# Side-chain changes in a minibinder against a mycobacterial CdiI domain protein

The binder covered a mostly helical surface on a CdiI immunity protein domain-containing protein from Mycobacteriaceae. Methionine, leucine and a loop tryptophan formed a nonpolar patch there, bordered by charged side chains and exposed backbone.

Target sequence: MTGIDIDASEALTLYLKHYPGKNDTEFDAFYGTQSAQAARALVRELLDEAMSLRPDWSHMTLNDAGDFVEAEMHARHPELSPKALECIGNYYTYLMR

The starting design was a 63-residue minibinder with two helices: SMTPLEIEDEFDRQLVIHIRRFAADIEALRAAGADPAEIRERADEFYDFLAELRAEFLRALAQ

This is the structural model for those sequences.
């Protein structure tokens, strides 16, 4: 079996559609039981990567750090859409507030 | 035993607790006029802890 072809931008946007609220029912229905676990794992990996980035907190505001995270995730993952990057940034700044 | 979704929810709950503590610590250090090295040291401690928390989460998902 080749890998499941999951679009990261689509998965991130759908997972975070109602963030900070959950979107599990819609997410699971979209991917189906067979693919939802892999799609959720991909989203979790990308969000964990974003949270692991190290803005220079000695010089950055929260908004600066959010912008840094979006720019860095874009550089690492050029395939991510602007909307997916915005979702990542909103996730990051919500958790850090 | 916890389902994968319950494990993710617990990880998210732990994240919120520690992130809010980190954010409060950084704000307090800035208000106190701490030098950049002190702020970076607190941030390093946070990121080291975050790596450990993520490792625990991944081990739980592998069960």
């Amino acid at each position: 079996m080749t890998g499941i072809d999951i679009d990261a931008s689509e998965a991130l946007t759908l997972y975070l559609k109602h963030y900070p609220g959950k979107n599990d029912t819609e997410f699971d229905a979209f991917y189906g039981t067979q693919s939802a676990q892999a799609a959720r794992a991909l989203v979790r990996e990308l969000l964990d990567e974003a949270m692991s980035l190290r803005p220079d907190w000695s010089h950055m505001t929260l908004n600066d750090a959010g912008d840094f995270v979006e720019a860095e995730m874009h550089a690492r993952h050029p395939e991510l859409s602007p909307k997916a990057l915005e979702c990542i940034g909103n996730y990051y700044t919500y958790l850090m507030r | 035993s916890m389902t994968p979704l319950e494990i993710e929810d617990e990880f998210d709950r732990q994240l919120v607790i520690h992130i809010r503590r980190f954010a409060a610590d950084i704000e307090a250090l800035r208000a106190a006029g701490a030098d950049p090295a002190e702020i970076r040291e607190r941030a390093d401690e946070f990121y080291d802890f975050l790596a450990e928390l993520r490792a625990e989460f991944l081990r739980a998902l592998a069960q």

All structures and effects on binding described here were computed, and none was measured. Each candidate was made from the parent, meaning the best design up to that point, and compared with it.

## Asp44Asn

The predicted effect of Asp44Asn, in the binder's second helix, was neutral. The aspartate's salt bridge to target Arg54 became a hydrogen bond, suggesting that a negative charge was dispensable here. The starting design remained the parent.

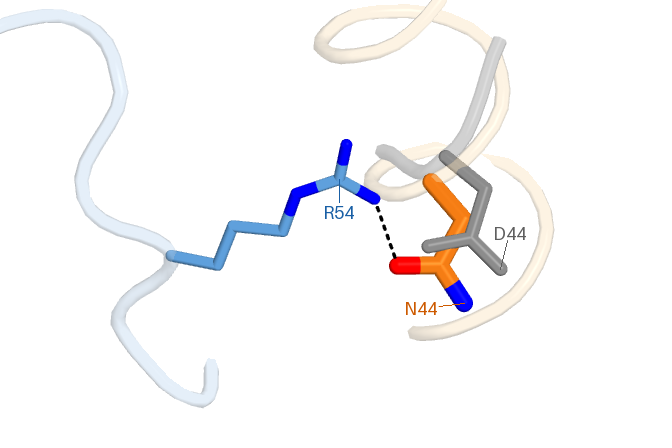
Asp44Asn beside target Arg54, with the old side chain in gray, the new one in orange and the target in blue. Each close-up shows one of several predicted models, with close polar atoms joined by dashes; only those that persist from model to model count as bonds in the text.

## Glu8Asp

Glu8Asp, in the first helix, was expected to leave affinity about the same and was not kept. Glutamate had only grazed target Tyr15 and Arg40, and the shorter aspartate made no steady contact, so there was probably little to lose.

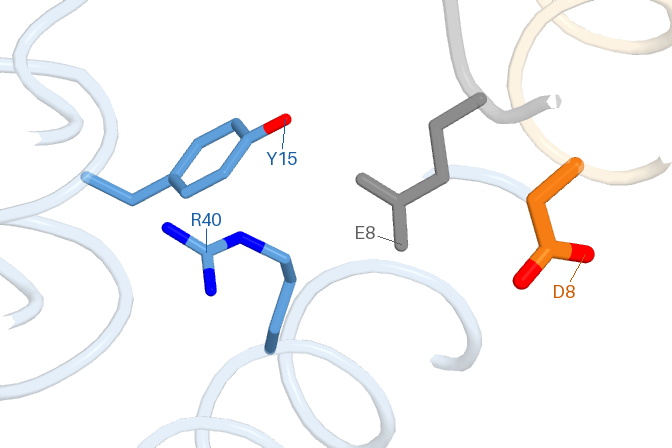
Glu8Asp with target Tyr15 and Arg40.

## Pro36Ser

Pro36Ser, early in the second helix, made no appreciable predicted difference. Proline brushed target Ser58, while serine lay lightly against Ser58 and His59, consistent with a peripheral position. Proline stayed.

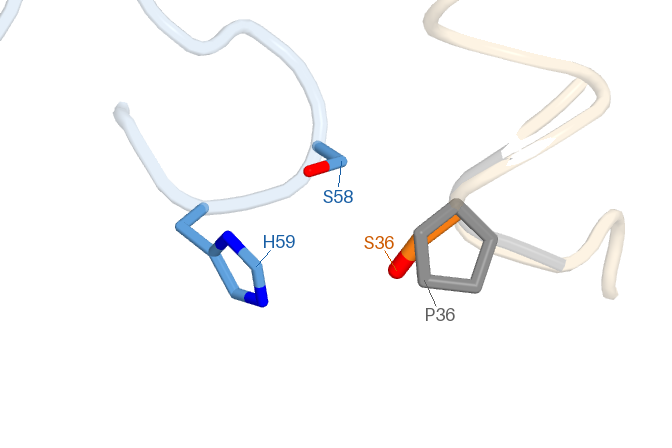
Pro36Ser near target Ser58 and His59.

## Phe22Tyr

Phe22Tyr was expected to reduce affinity sharply and was discarded. In the parent, this first-helix phenylalanine rested against target Trp57 and Met96. The candidate could not be placed reliably on the target, so its contacts were unknown. The added hydroxyl may have found neither room nor a hydrogen-bond partner in these nonpolar surroundings.

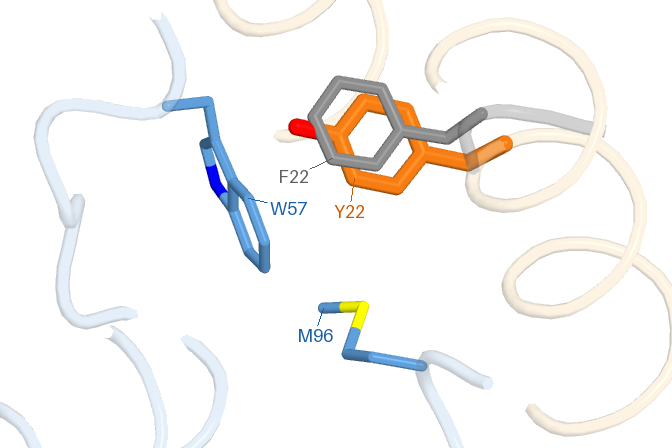
Phe22Tyr with target Trp57 and Met96.

## Arg30Lys

For Arg30Lys, late in the first helix, the predicted effect was positive, and this candidate became the parent. Both side chains donated hydrogen bonds to the backbone of target Trp57 and Met60, so the contacts did not explain the gain. Lysine's compact ammonium group may have fitted the loop's carbonyls better than arginine's broad guanidinium.

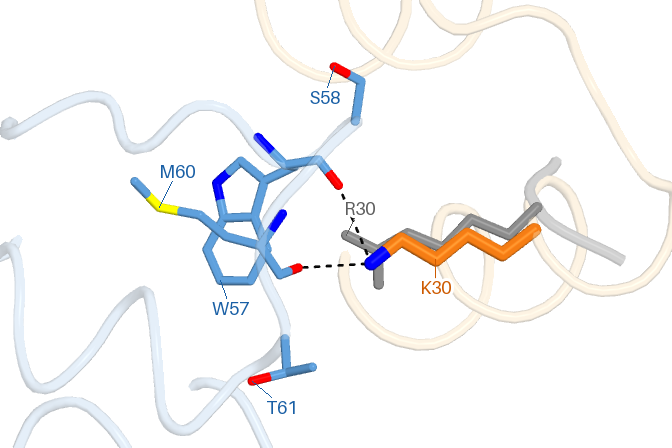
Arg30Lys with target Trp57, Ser58, Met60 and Thr61.

## Ile19Met

Ile19Met, midway along the first helix, left predicted affinity essentially unchanged and was not adopted. Like isoleucine, methionine lay against target Met51, Leu95 and Met96. Nearby contacts were traded: binder Leu15 reached target Leu95, for instance, while binder Phe46 lost target Met96.

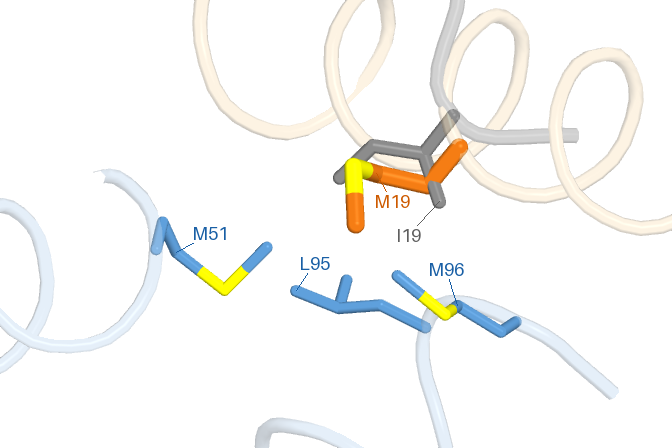
Ile19Met among target Met51, Leu95 and Met96.

## Ile19Ser

Ile19Ser was expected to enhance affinity greatly, and it joined Lys30 in the parent. Of isoleucine's three target partners, serine retained only Leu95. However, binder Leu15 and Val16 now also met that leucine, and binder Arg20 gained packing against target Arg97. Since both isoleucine and methionine were bulkier, one plausible reading was that a small residue let the surrounding helix settle more favorably against the target.

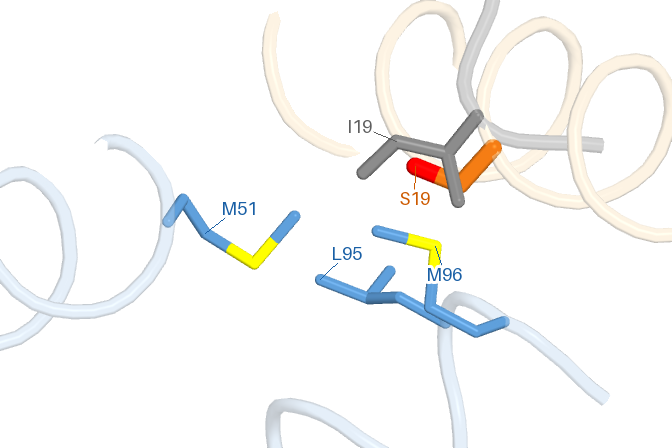
Ile19Ser among target Met51, Leu95 and Met96.

## Ala43Tyr

The predicted effect of Ala43Tyr, in the second helix, was strongly negative, so alanine stayed. Alanine had scarcely reached target Trp57, whereas tyrosine packed against it. Meanwhile binder Arg40 lost its links to target Asp56 and Ser58. Despite the added contact, the large ring may have crowded the target's loop.

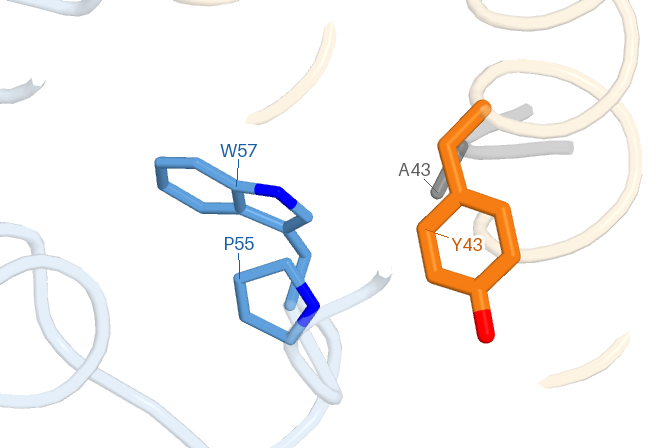
Ala43Tyr beside target Pro55 and Trp57.

## Pro36Arg

With Pro36Arg, expected affinity held level, and the parent was retained. Where proline had skimmed target Ser58, arginine lay against His59 and hydrogen-bonded to it. Binder Arg40 again lost target Asp56 and Ser58. Either the gain offset the loss, or these edge contacts mattered little.

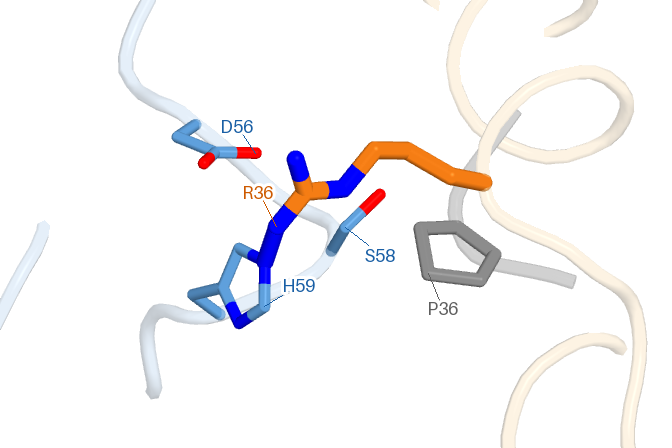
Pro36Arg with target Asp56, Ser58 and His59.

## Ala23Gln

Ala23Gln, in the first helix, had a neutral predicted effect and was set aside. Glutamine preserved alanine's contact with target Met96 and extended to Trp57, but binder Ile26 lost that tryptophan. One contact apparently replaced another.

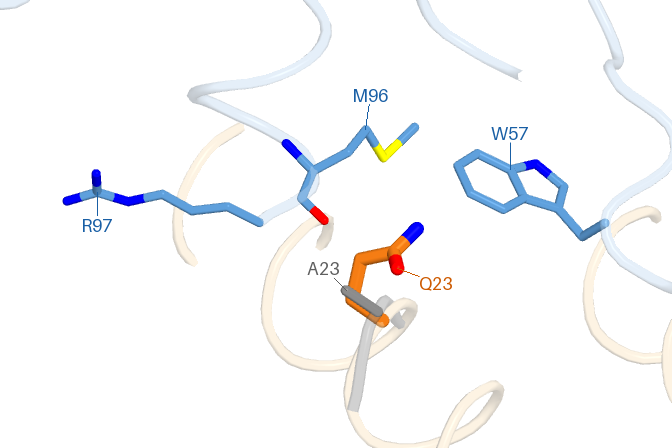
Ala23Gln with target Trp57, Met96 and Arg97.

## Leu15Glu

No real shift in affinity was expected from Leu15Glu, and the first helix kept its leucine. Glutamate maintained the packing against target Leu95 and added a hydrogen bond to Tyr91. It also brought a negative charge near target Asp48, which may have cancelled any benefit.

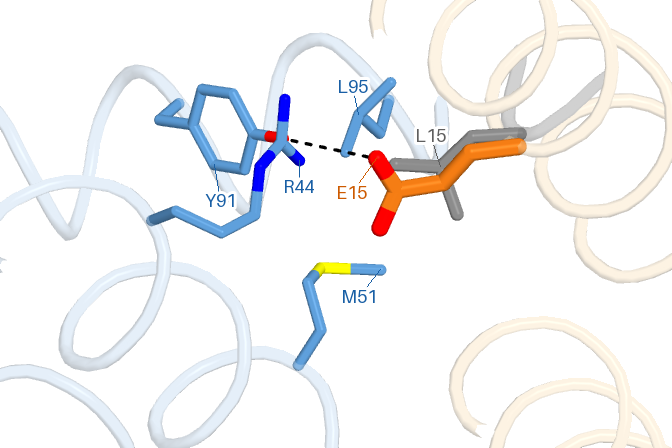
Leu15Glu with target Arg44, Met51, Tyr91 and Leu95.

## Ile39Val

Ile39Val, in the second helix, was predicted to bind about as well as the parent and was not carried forward. Both branched side chains rested on target Trp57 and Ser58, so isoleucine's extra carbon seemed unnecessary.

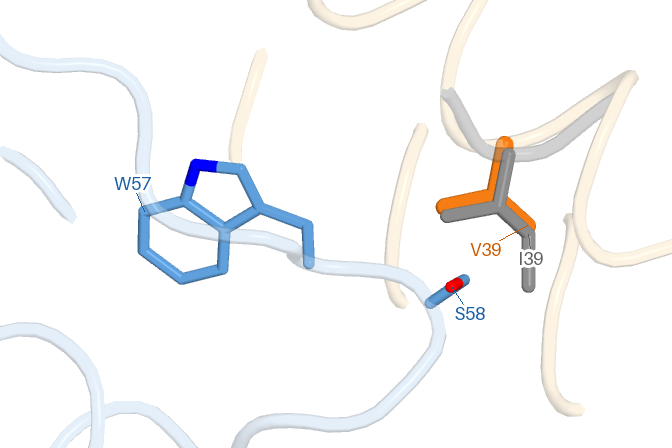
Ile39Val beside target Trp57 and Ser58.

## Ala43Leu + Asp44Leu

Together, Ala43Leu + Asp44Leu were expected to reduce affinity severely, and the pair was dropped. In the parent, binder Ala43 lightly touched target Trp57 and binder Asp44 formed a salt bridge with target Arg54. The candidate yielded no dependable binding arrangement. Crowding and loss of the charge pair were both possible causes, which this candidate alone could not separate.

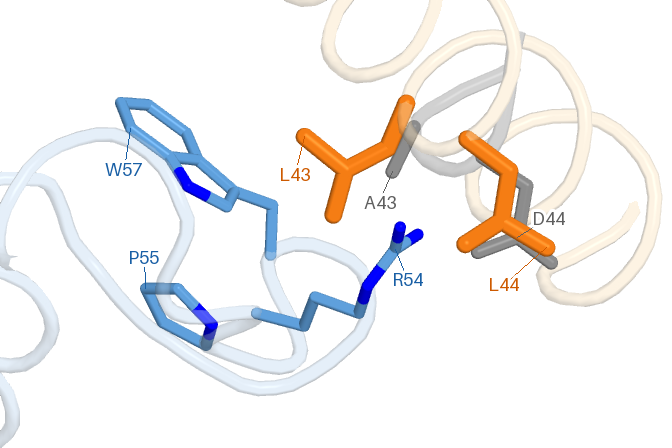
Ala43Leu + Asp44Leu with target Arg54, Pro55 and Trp57.

## Phe11Glu

The predicted effect of Phe11Glu, in the first helix, was negligible, and the parent stood. The ring's packing against target Arg44 gave way to a salt bridge with the same residue. The new carboxylate also sat near target Asp48, so attraction and repulsion may have balanced.

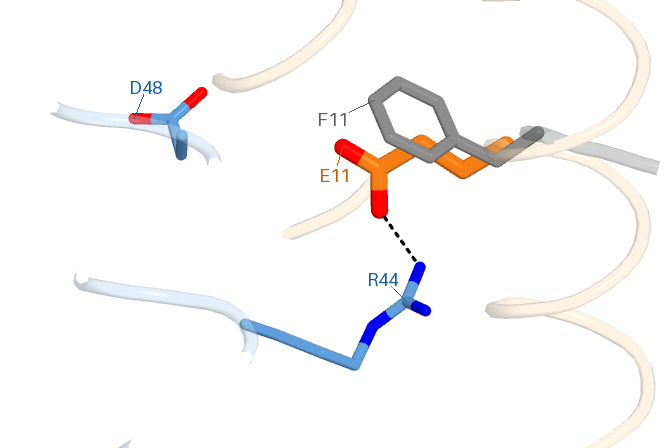
Phe11Glu with target Arg44 and Asp48.

## Asp44Leu

On its own, Asp44Leu left expected affinity about where it was and was not kept. Leucine gave up the salt bridge and hardly reached target Arg54. As with asparagine, the charge pair appeared expendable. This pointed to Ala43Leu, alone or in combination, as the liability in the double change. Binder Arg40 also lost target Asp56 and Ser58 here, making that loss an unlikely explanation for the Ala43Tyr result.

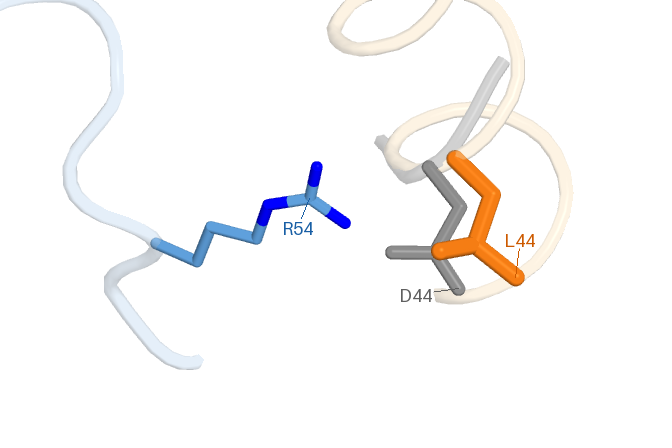
Asp44Leu beside target Arg54.

## Phe11Tyr + Ala23His

Phe11Tyr + Ala23His, both in the first helix, were expected to enhance affinity and were carried forward. Tyrosine preserved the ring's contact with target Arg44 and added packing and a hydrogen bond to target Asp48, offering a donor where glutamate had placed a like charge. Histidine kept alanine's contact with target Met96, hydrogen-bonded to its backbone and reached target Leu62. Some polar contacts of binder Arg20 and Arg40 were lost. Neither change was tried alone, so the gain could not be assigned to either.

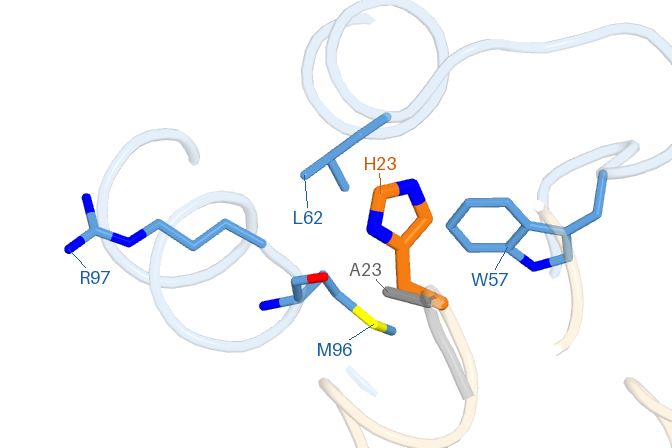
Ala23His with target Trp57, Leu62, Met96 and Arg97.

## Phe11Tyr + Ile19Ser + Ala23His + Arg30Lys

The best design of the series combined these four changes, and its predicted binding was far better than that of the starting design.

Final sequence: SMTPLEIEDEYDRQLVIHSRRFHADIEALKAAGADPAEIRERADEFYDFLAELRAEFLRALAQ

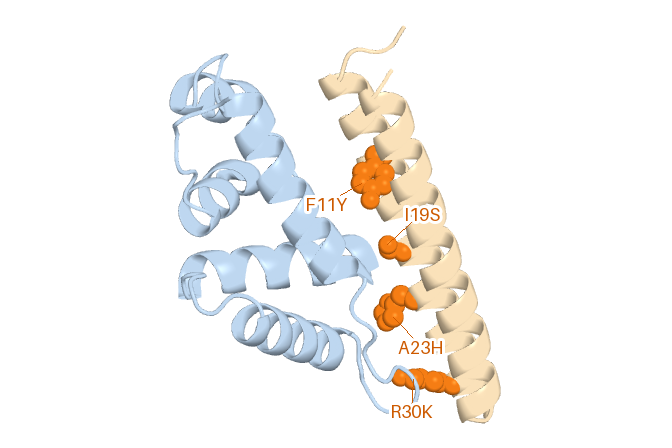
The whole final complex, with the target in pale blue, the binder in pale orange and the side chains that differ from the start as orange spheres.

## What the predictions favored

The modelled interface centered on target Trp57, Leu95 and Met96. Against this patch, the predictions favored phenylalanine at binder position 22 and a small serine at 19, with Leu15, Val16 and Ile26 packing nearby. Lysine was preferred to arginine at 30 for meeting the target's loop backbone. Tyrosine at 11 and histidine at 23, rings able both to pack and to hydrogen-bond, were favored as a pair.

On the binder's second helix, either isoleucine or valine served at 39. Binder Phe46, Tyr47, Leu50, Arg54 and Phe57 also contacted the target but were never varied. Changes at binder positions 8, 15, 36 and 44 made little predicted difference, and new acids near target Asp48 brought no net benefit. The changes to avoid, by prediction, lay beside target Trp57: a hydroxyl on the ring at binder position 22, and a bulky replacement for alanine at 43.